A binder for this site on the DUF192 domain-containing protein from a Geminicoccaceae bacterium had to suit a chemically mixed surface. A helical stretch and several loops set aromatic and aliphatic side chains among arginines and small polar groups, so burying the nonpolar parts risked stranding a charge. Nothing here rests on measurement: every structure and every effect on binding was predicted.

The target sequence: MLILALGLAGGPPAPAPLARESFSTSELWIGTSSTRHRFVVEMADTPARRSQGLMFRESMPIDRGMLFDFGRIQDVAMWMRNTLIPLDMLFINADGTIHHIIVAAEPQTDTTRSSNGKVAAVLELNGHVSELLGISVGDTVYHAMFGNELVHPPGAAAGN

The starting design, an 87-residue minibinder: MIFNSKESKKLIKEVKKKINEFFGKKLKEDKDYMIPSDVEGVVIIFFGKPDKELKEKIKKLAEFLKENGFEAEIISEEPIMILVKKK

Computed backbone of the complex, before any changes:
Amino acid sequence: MLILALGLAGGPPAPAPLARESFSTSELWIGTSSTRHRFVVEMADTPARRSQGLMFRESMPIDRGMLFDFGRIQDVAMWMRNTLIPLDMLFINADGTIHHIIVAAEPQTDTTRSSNGKVAAVLELNGHVSELLGISVGDTVYHAMFGNELVHPPGAAAGN
Amino acid sequence: MIFNSKESKKLIKEVKKKINEFFGKKLKEDKDYMIPSDVEGVVIIFFGKPDKELKEKIKKLAEFLKENGFEAEIISEEPIMILVKKK
């Protein structure tokens, strides 16, 4: 249940080792069979942002993630080089539907994880979040990049 | 992120050769730099804290790449990143 929370014991954040390009953020929602889940994601939409990714991050809030926007549809592969936390990788079609999920990719591995087909985006979340929230292949990610952004105001205050 | 196309692999190989030519094989991949692929080309990422000397050498490397058939743009200064494409 909250065993992952114990693994996220937090001291103060380590000093950033180097200045880096700032990431813009945006809201997205993932609709499951039962409900919708809100995330605030950093946008990896330039070569520098995509290449930096989540490398060297020591923690990430459970309702945060990174949305890799490639600007085109293609086969992609992701790796965990220099990535210190386990991540779920959600490979997303141009219409926002989830094509493939890799759960809890192992930190600091060079093994490539393929999209298994052409995709428009990858969403990276903390490891196991997709399982915890019941997010499955075929569910829809709602975000402006897919042309399906929810027009209704999101649920209550995104607190942060 | 990696795109494992034949074209990306070929471009990475060519760029590694140029890094070795420019630095006289003094830099080692996966210790001093990495070259992930991107949808726009390949990106050389230099590890470590950039000092003034390294920044100047990287500017010269970018010019060397341009003279040798590539487009090269410094897209970040910390870490130092060069986006490289074929002309």

Each variant was made from the baseline, the best design up to that point, and compared with it. All swaps were in the binder.

## Variant 1: positions 40 and 43

The predicted effect of E to M at position 40 and V to I at position 43 was strongly detrimental. Loop residue E40 had formed a salt bridge with target R50 and rested against P47, while V43, on the first strand, had met target S51. No reliable binding arrangement emerged. Methionine cannot pair with arginine, a plausible cause, although the bulkier isoleucine may have contributed.

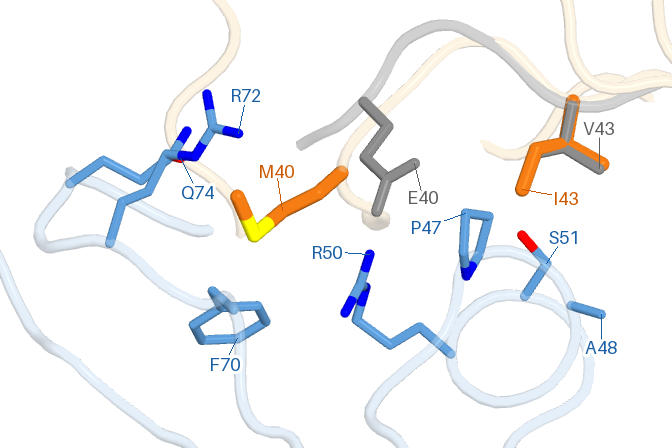
E to M at 40 and V to I at 43 are overlaid on the earlier pose near target P47, R50 and S51, with old side chains gray, new ones orange and target residues blue. The close-ups each come from a single predicted structure, whose polar contacts are dashed; the text counts only contacts that most of the models share.

## Variant 2: positions 30 and 78

Introduced together, D to P at position 30 and E to Q at position 78 gave a severely compromised predicted affinity. The binder's D30 had paired with target R81, which proline only grazed. Q78 lay more closely against target A19 than glutamate had, and the binder shifted. The lost charge pair was a likely cost, though neither swap was isolated.

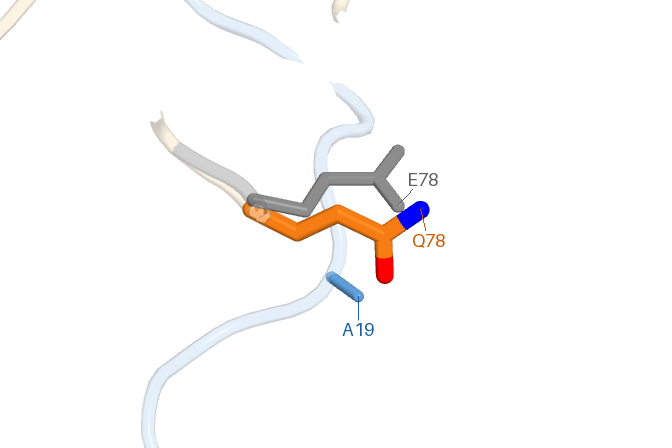
E to Q at 78 is shown by target A19, with the old binder overlaid on the new pose.

## Variant 3: positions 50 and 81

With P to N at position 50 and M to E at position 81, predicted recognition of the target was poorer. Position 50 made no lasting contact in either form. On the third strand, M81 had lain against target A48 and Q52; glutamate instead hydrogen-bonded to S51, and binder M34 lost target W79. The new bond perhaps failed to repay the cost of desolvating a carboxylate.

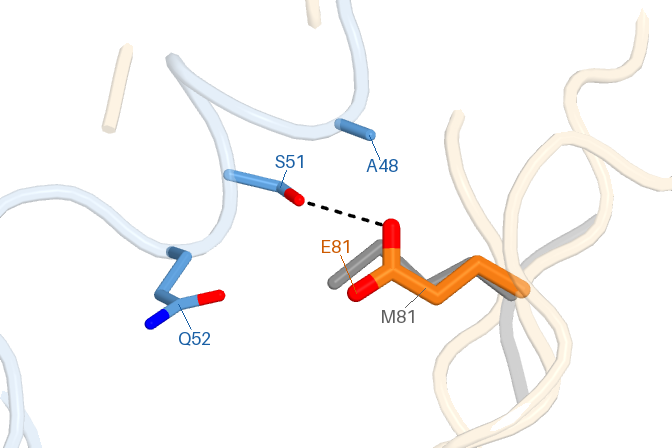
M to E at 81 is shown with target A48, S51 and Q52.

## Variant 4: positions 2 and 3

Under I to L at position 2 and F to K at position 3, predicted affinity fell steeply. The binder's I2 had made a main-chain hydrogen bond with target A77 and leaned on W79, while F3 sat against target F70, Q74 and V76. The variant could not be placed with confidence. A charged lysine beside this largely nonpolar patch seemed the more disruptive swap.

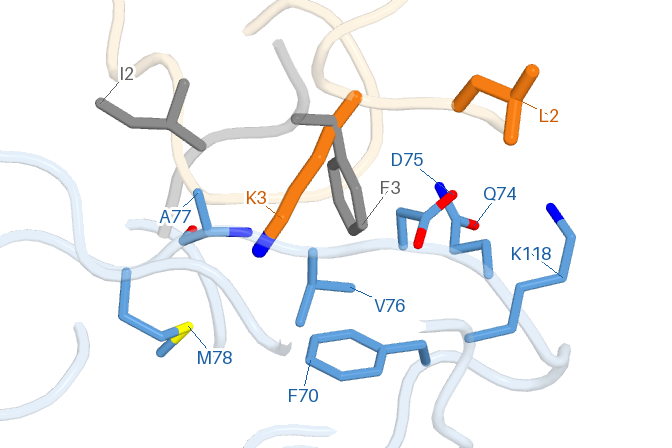
I to L at 2 and F to K at 3 are overlaid on the earlier pose near target F70, V76 and A77.

## Variant 5: positions 38 and 79

The computed effect of D to K at position 38 and P to A at position 79 was very unfavorable. Like E40, the binder's D38 had bridged to target R50 and touched P47; its P79 had only brushed target Q52. No dependable complex was found. Lysine would turn attraction to R50 into repulsion, though the loss of proline's rigidity could also have mattered.

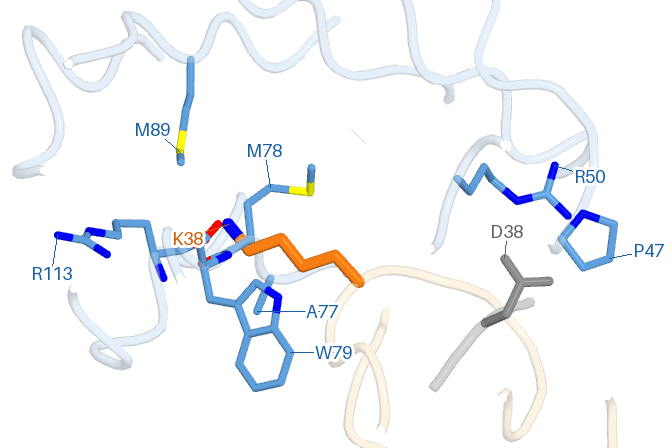
D to K at 38 is overlaid on the earlier pose near target P47 and R50.

## Variant 6: position 3

Introduced alone, F to N at position 3 left predicted affinity badly compromised. The ring that had covered target F70, Q74 and V76 became a small polar amide, and the binder found no convincing placement. This suggested that the position needed nonpolar bulk, in keeping with the earlier lysine variant.

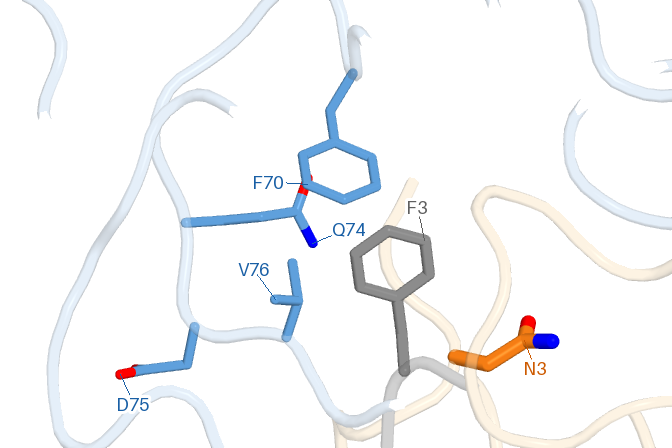
F to N at 3 is overlaid on the earlier pose beside target F70, Q74 and V76.

## Variant 7: positions 40 and 78

In the variant with E to M at position 40 and E to K at position 78, modelled recognition was much poorer. Binder E78 had been only marginally in contact with target A19, whereas E40 had paired with R50. The binding geometry was again unresolved. Both variants carrying M40 had now behaved alike, pointing to the missing salt bridge without proving it.

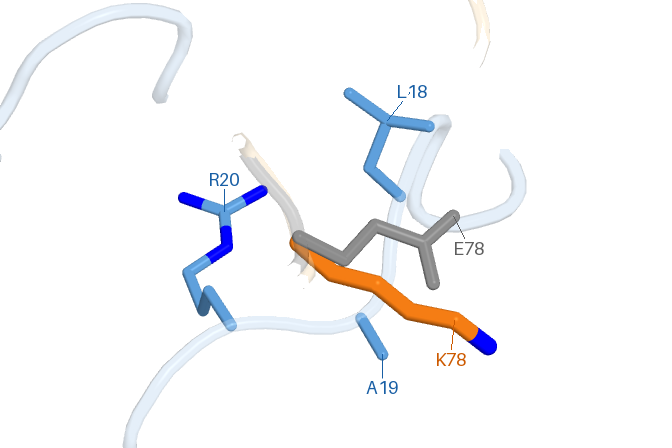
E to K at 78 is overlaid on the earlier pose near target L18, A19 and R20.

## Variant 8: positions 3 and 45

Under F to L at position 3 and I to L at position 45, predicted affinity went up, and both swaps entered the baseline. Binder L3 lay against target V76 and A77, giving up F70 and Q74. On the first strand, I45 had pressed on target S51, but L45 only skimmed S51 and M55; binder M81 also lost target Q52. These contacts did not explain the gain or assign it to either swap. They did indicate that an aliphatic group could serve at position 3.

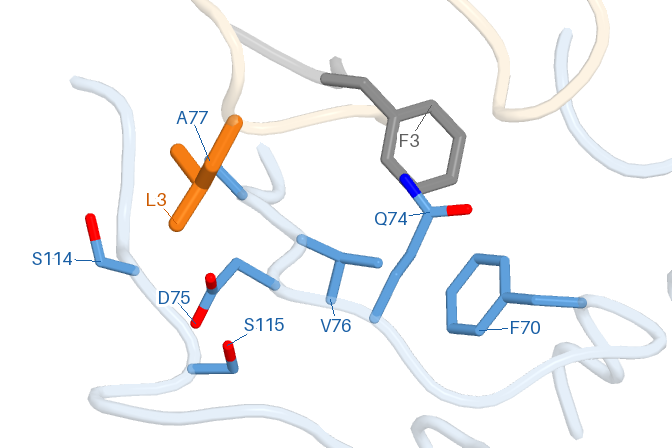
F to L at 3 is shown with target F70, Q74, V76 and A77.

## Variant 9: position 78

The predicted effect of E to D at position 78 was favorable, and this variant became the baseline. The loop glutamate had lightly touched target A19, R20 and E21; aspartate brushed only A19 and R20. Elsewhere, binder V39 gained contact with target R72. The shorter side chain may have kept its negative charge farther from E21, but such faint contacts left the cause uncertain.

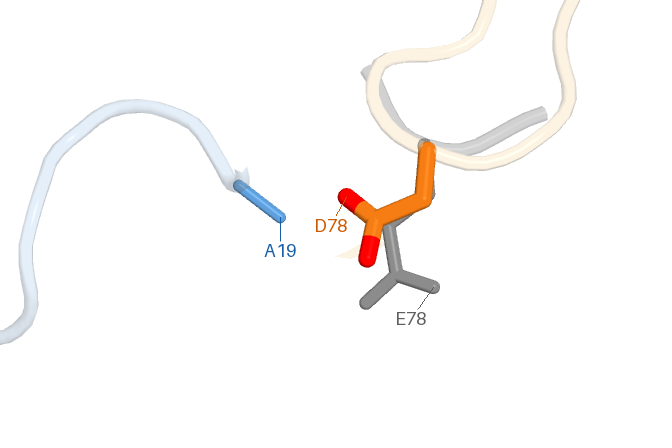
E to D at 78 is shown beside target A19.

## Variant 10: positions 3 and 47

Introduced as a pair, L to M at position 3 and F to W at position 47 gave a far weaker computed affinity. Methionine exchanged leucine's contact with target V76 for one with Q74. Binder F47 had scarcely reached target N82, whereas tryptophan lay against F56 and N82, and binder P36 lost target S51. The larger ring may have unsettled the fit, or V76 may have been the better partner for position 3.

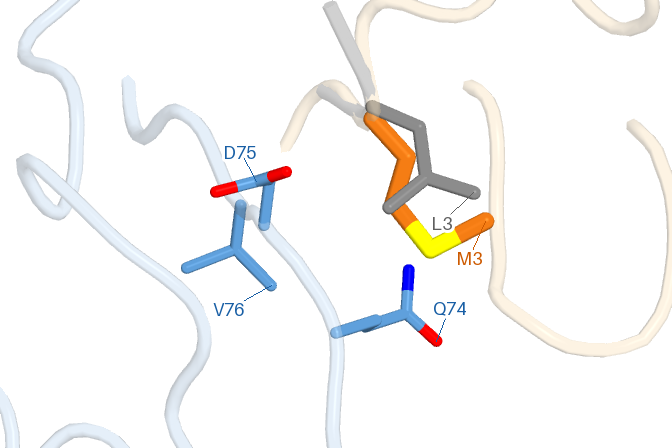
L to M at 3 is shown with target Q74, D75 and V76.

## Variant 11: positions 2 and 78

In the variant with I to V at position 2 and D to E at position 78, predicted recognition was poorer. Binder V2 merely grazed target A77 and M78, lacking isoleucine's main-chain bond to A77 and its contact with W79. Binder E78 lay against target A19, which aspartate had only brushed. Since that swap undid the preceding improvement, valine could not be blamed alone.

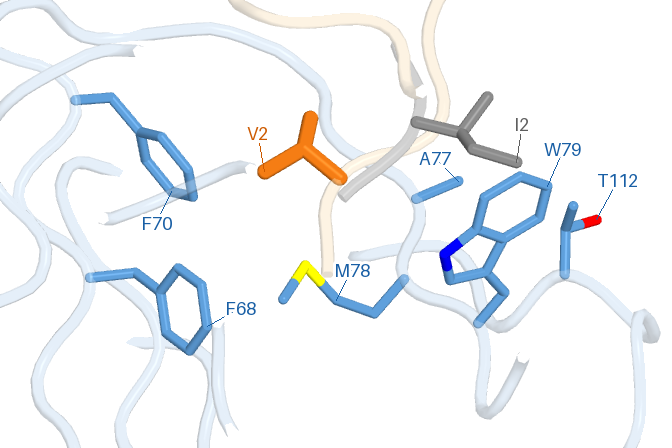
I to V at 2 is shown with target A77, M78 and W79.

## Variant 12: position 40

Under E to R at position 40, expected affinity dropped sharply. Glutamate had touched target P47 and paired with R50; with arginine, no credible bound arrangement remained. Two positive groups would now face each other. Together with the methionine variants, this single swap argued for an acid here.

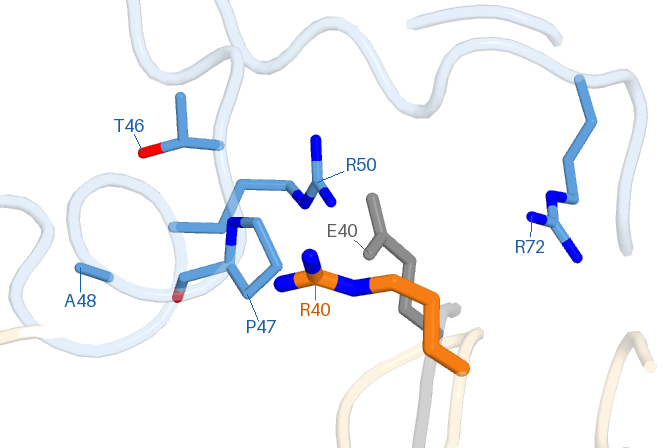
E to R at 40 is overlaid on the earlier pose near target P47, R50 and R72.

## Variant 13: positions 30 and 79

The modelled effect of D to N at position 30 and P to T at position 79 was detrimental. The salt bridge to target R81 became a hydrogen bond. Binder P79, which in this baseline rested on target L18, gave way to a threonine that bonded to the main chain of A19, and the binder moved. Neutral hydrogen bonds apparently did not replace the charge pair and nonpolar contact together.

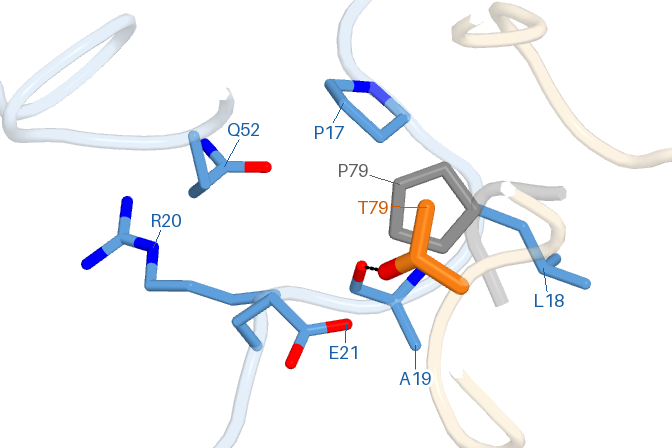
P to T at 79 is shown with target L18, A19 and R20.

## Variant 14: position 43

Introduced into the first strand, V to T at position 43 compromised the predicted affinity. Threonine kept valine's contact with target S51 and added a hydrogen bond to it, but the binder shifted and its V39 lost target R72. As the two side chains are nearly the same shape, the cost probably came from the hydroxyl, whose burial and bonding may have disturbed the wider fit.

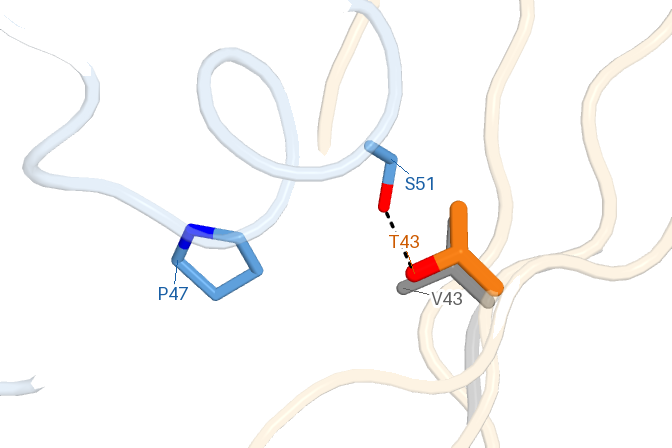
V to T at 43 is shown with target P47 and S51.

## Variant 15: position 79

With P to M at position 79, computed recognition was poorer. Proline had rested on target L18; methionine found no consistent partner. The binder repositioned, and its V39 lost target R72. Binder E77 gained hydrogen bonds with target E21 and S22, but came close to the like charge of E21. Proline may have held this loop in shape, which would also fit the alanine and threonine variants.

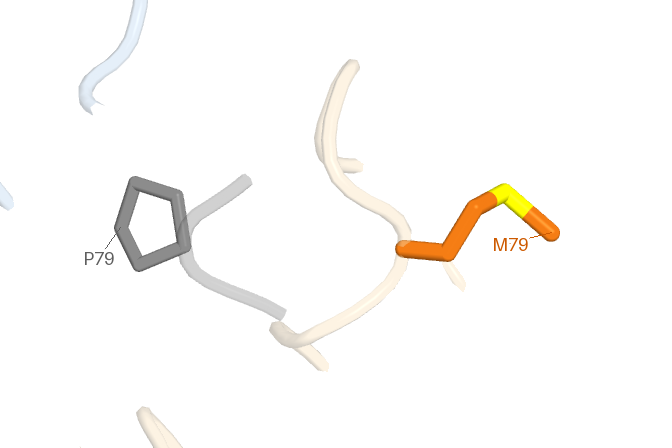
P to M at 79 is shown with the old binder overlaid on the new pose and no target residue near enough to draw.

## Variant 16: position 1

Under M to D at position 1, predicted affinity went down greatly. The terminal methionine had nestled against target F70 and M78, and with aspartate no trustworthy complex was obtained. A short, strongly hydrated carboxylate was presumably a poor match for these hydrophobic neighbors.

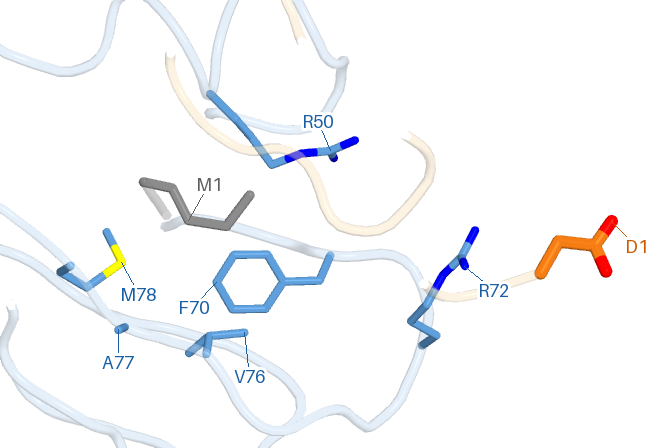
M to D at 1 is overlaid on the earlier pose near target R50, F70 and M78.

## What the site favored

The best design was variant 9, carrying F to L at position 3, I to L at position 45 and E to D at position 78. It was predicted to bind far better than the start, with a confidently modelled interface.

Its sequence: MILNSKESKKLIKEVKKKINEFFGKKLKEDKDYMIPSDVEGVVILFFGKPDKELKEKIKKLAEFLKENGFEAEIISEDPIMILVKKK

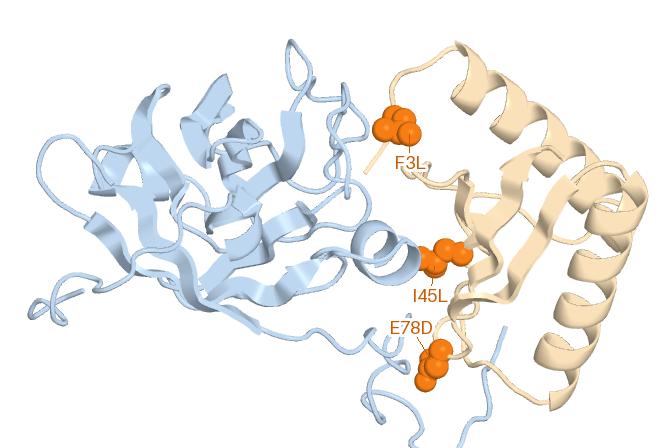
The final complex shows the target in pale blue, the binder in pale orange and the side chains changed from the start as orange spheres.

The predictions favored a nonpolar amino terminus on the binder: M1 against target F70 and M78, I2 against W79 with a main-chain bond to A77, and L3 against V76. They also favored acids facing the target's arginines, with D38 and E40 at R50 and D30 at R81. Of these, only position 40 was tested alone.

Around the target helix, nonpolar V43 and M81 were preferred, the latter on evidence from a double swap. Facing the target's L18 to E21 loop, the predictions favored the shorter acid at position 78 and proline at 79. The binder's M34, P36, V39, I75 and L83 added nonpolar contacts, and its S76 bonded to target E21, but none of these was varied.

The predictions argued against polar or charged groups at positions 1 and 3, positive charge opposite R50, and trading a nonpolar contact or salt bridge for a new hydrogen bond.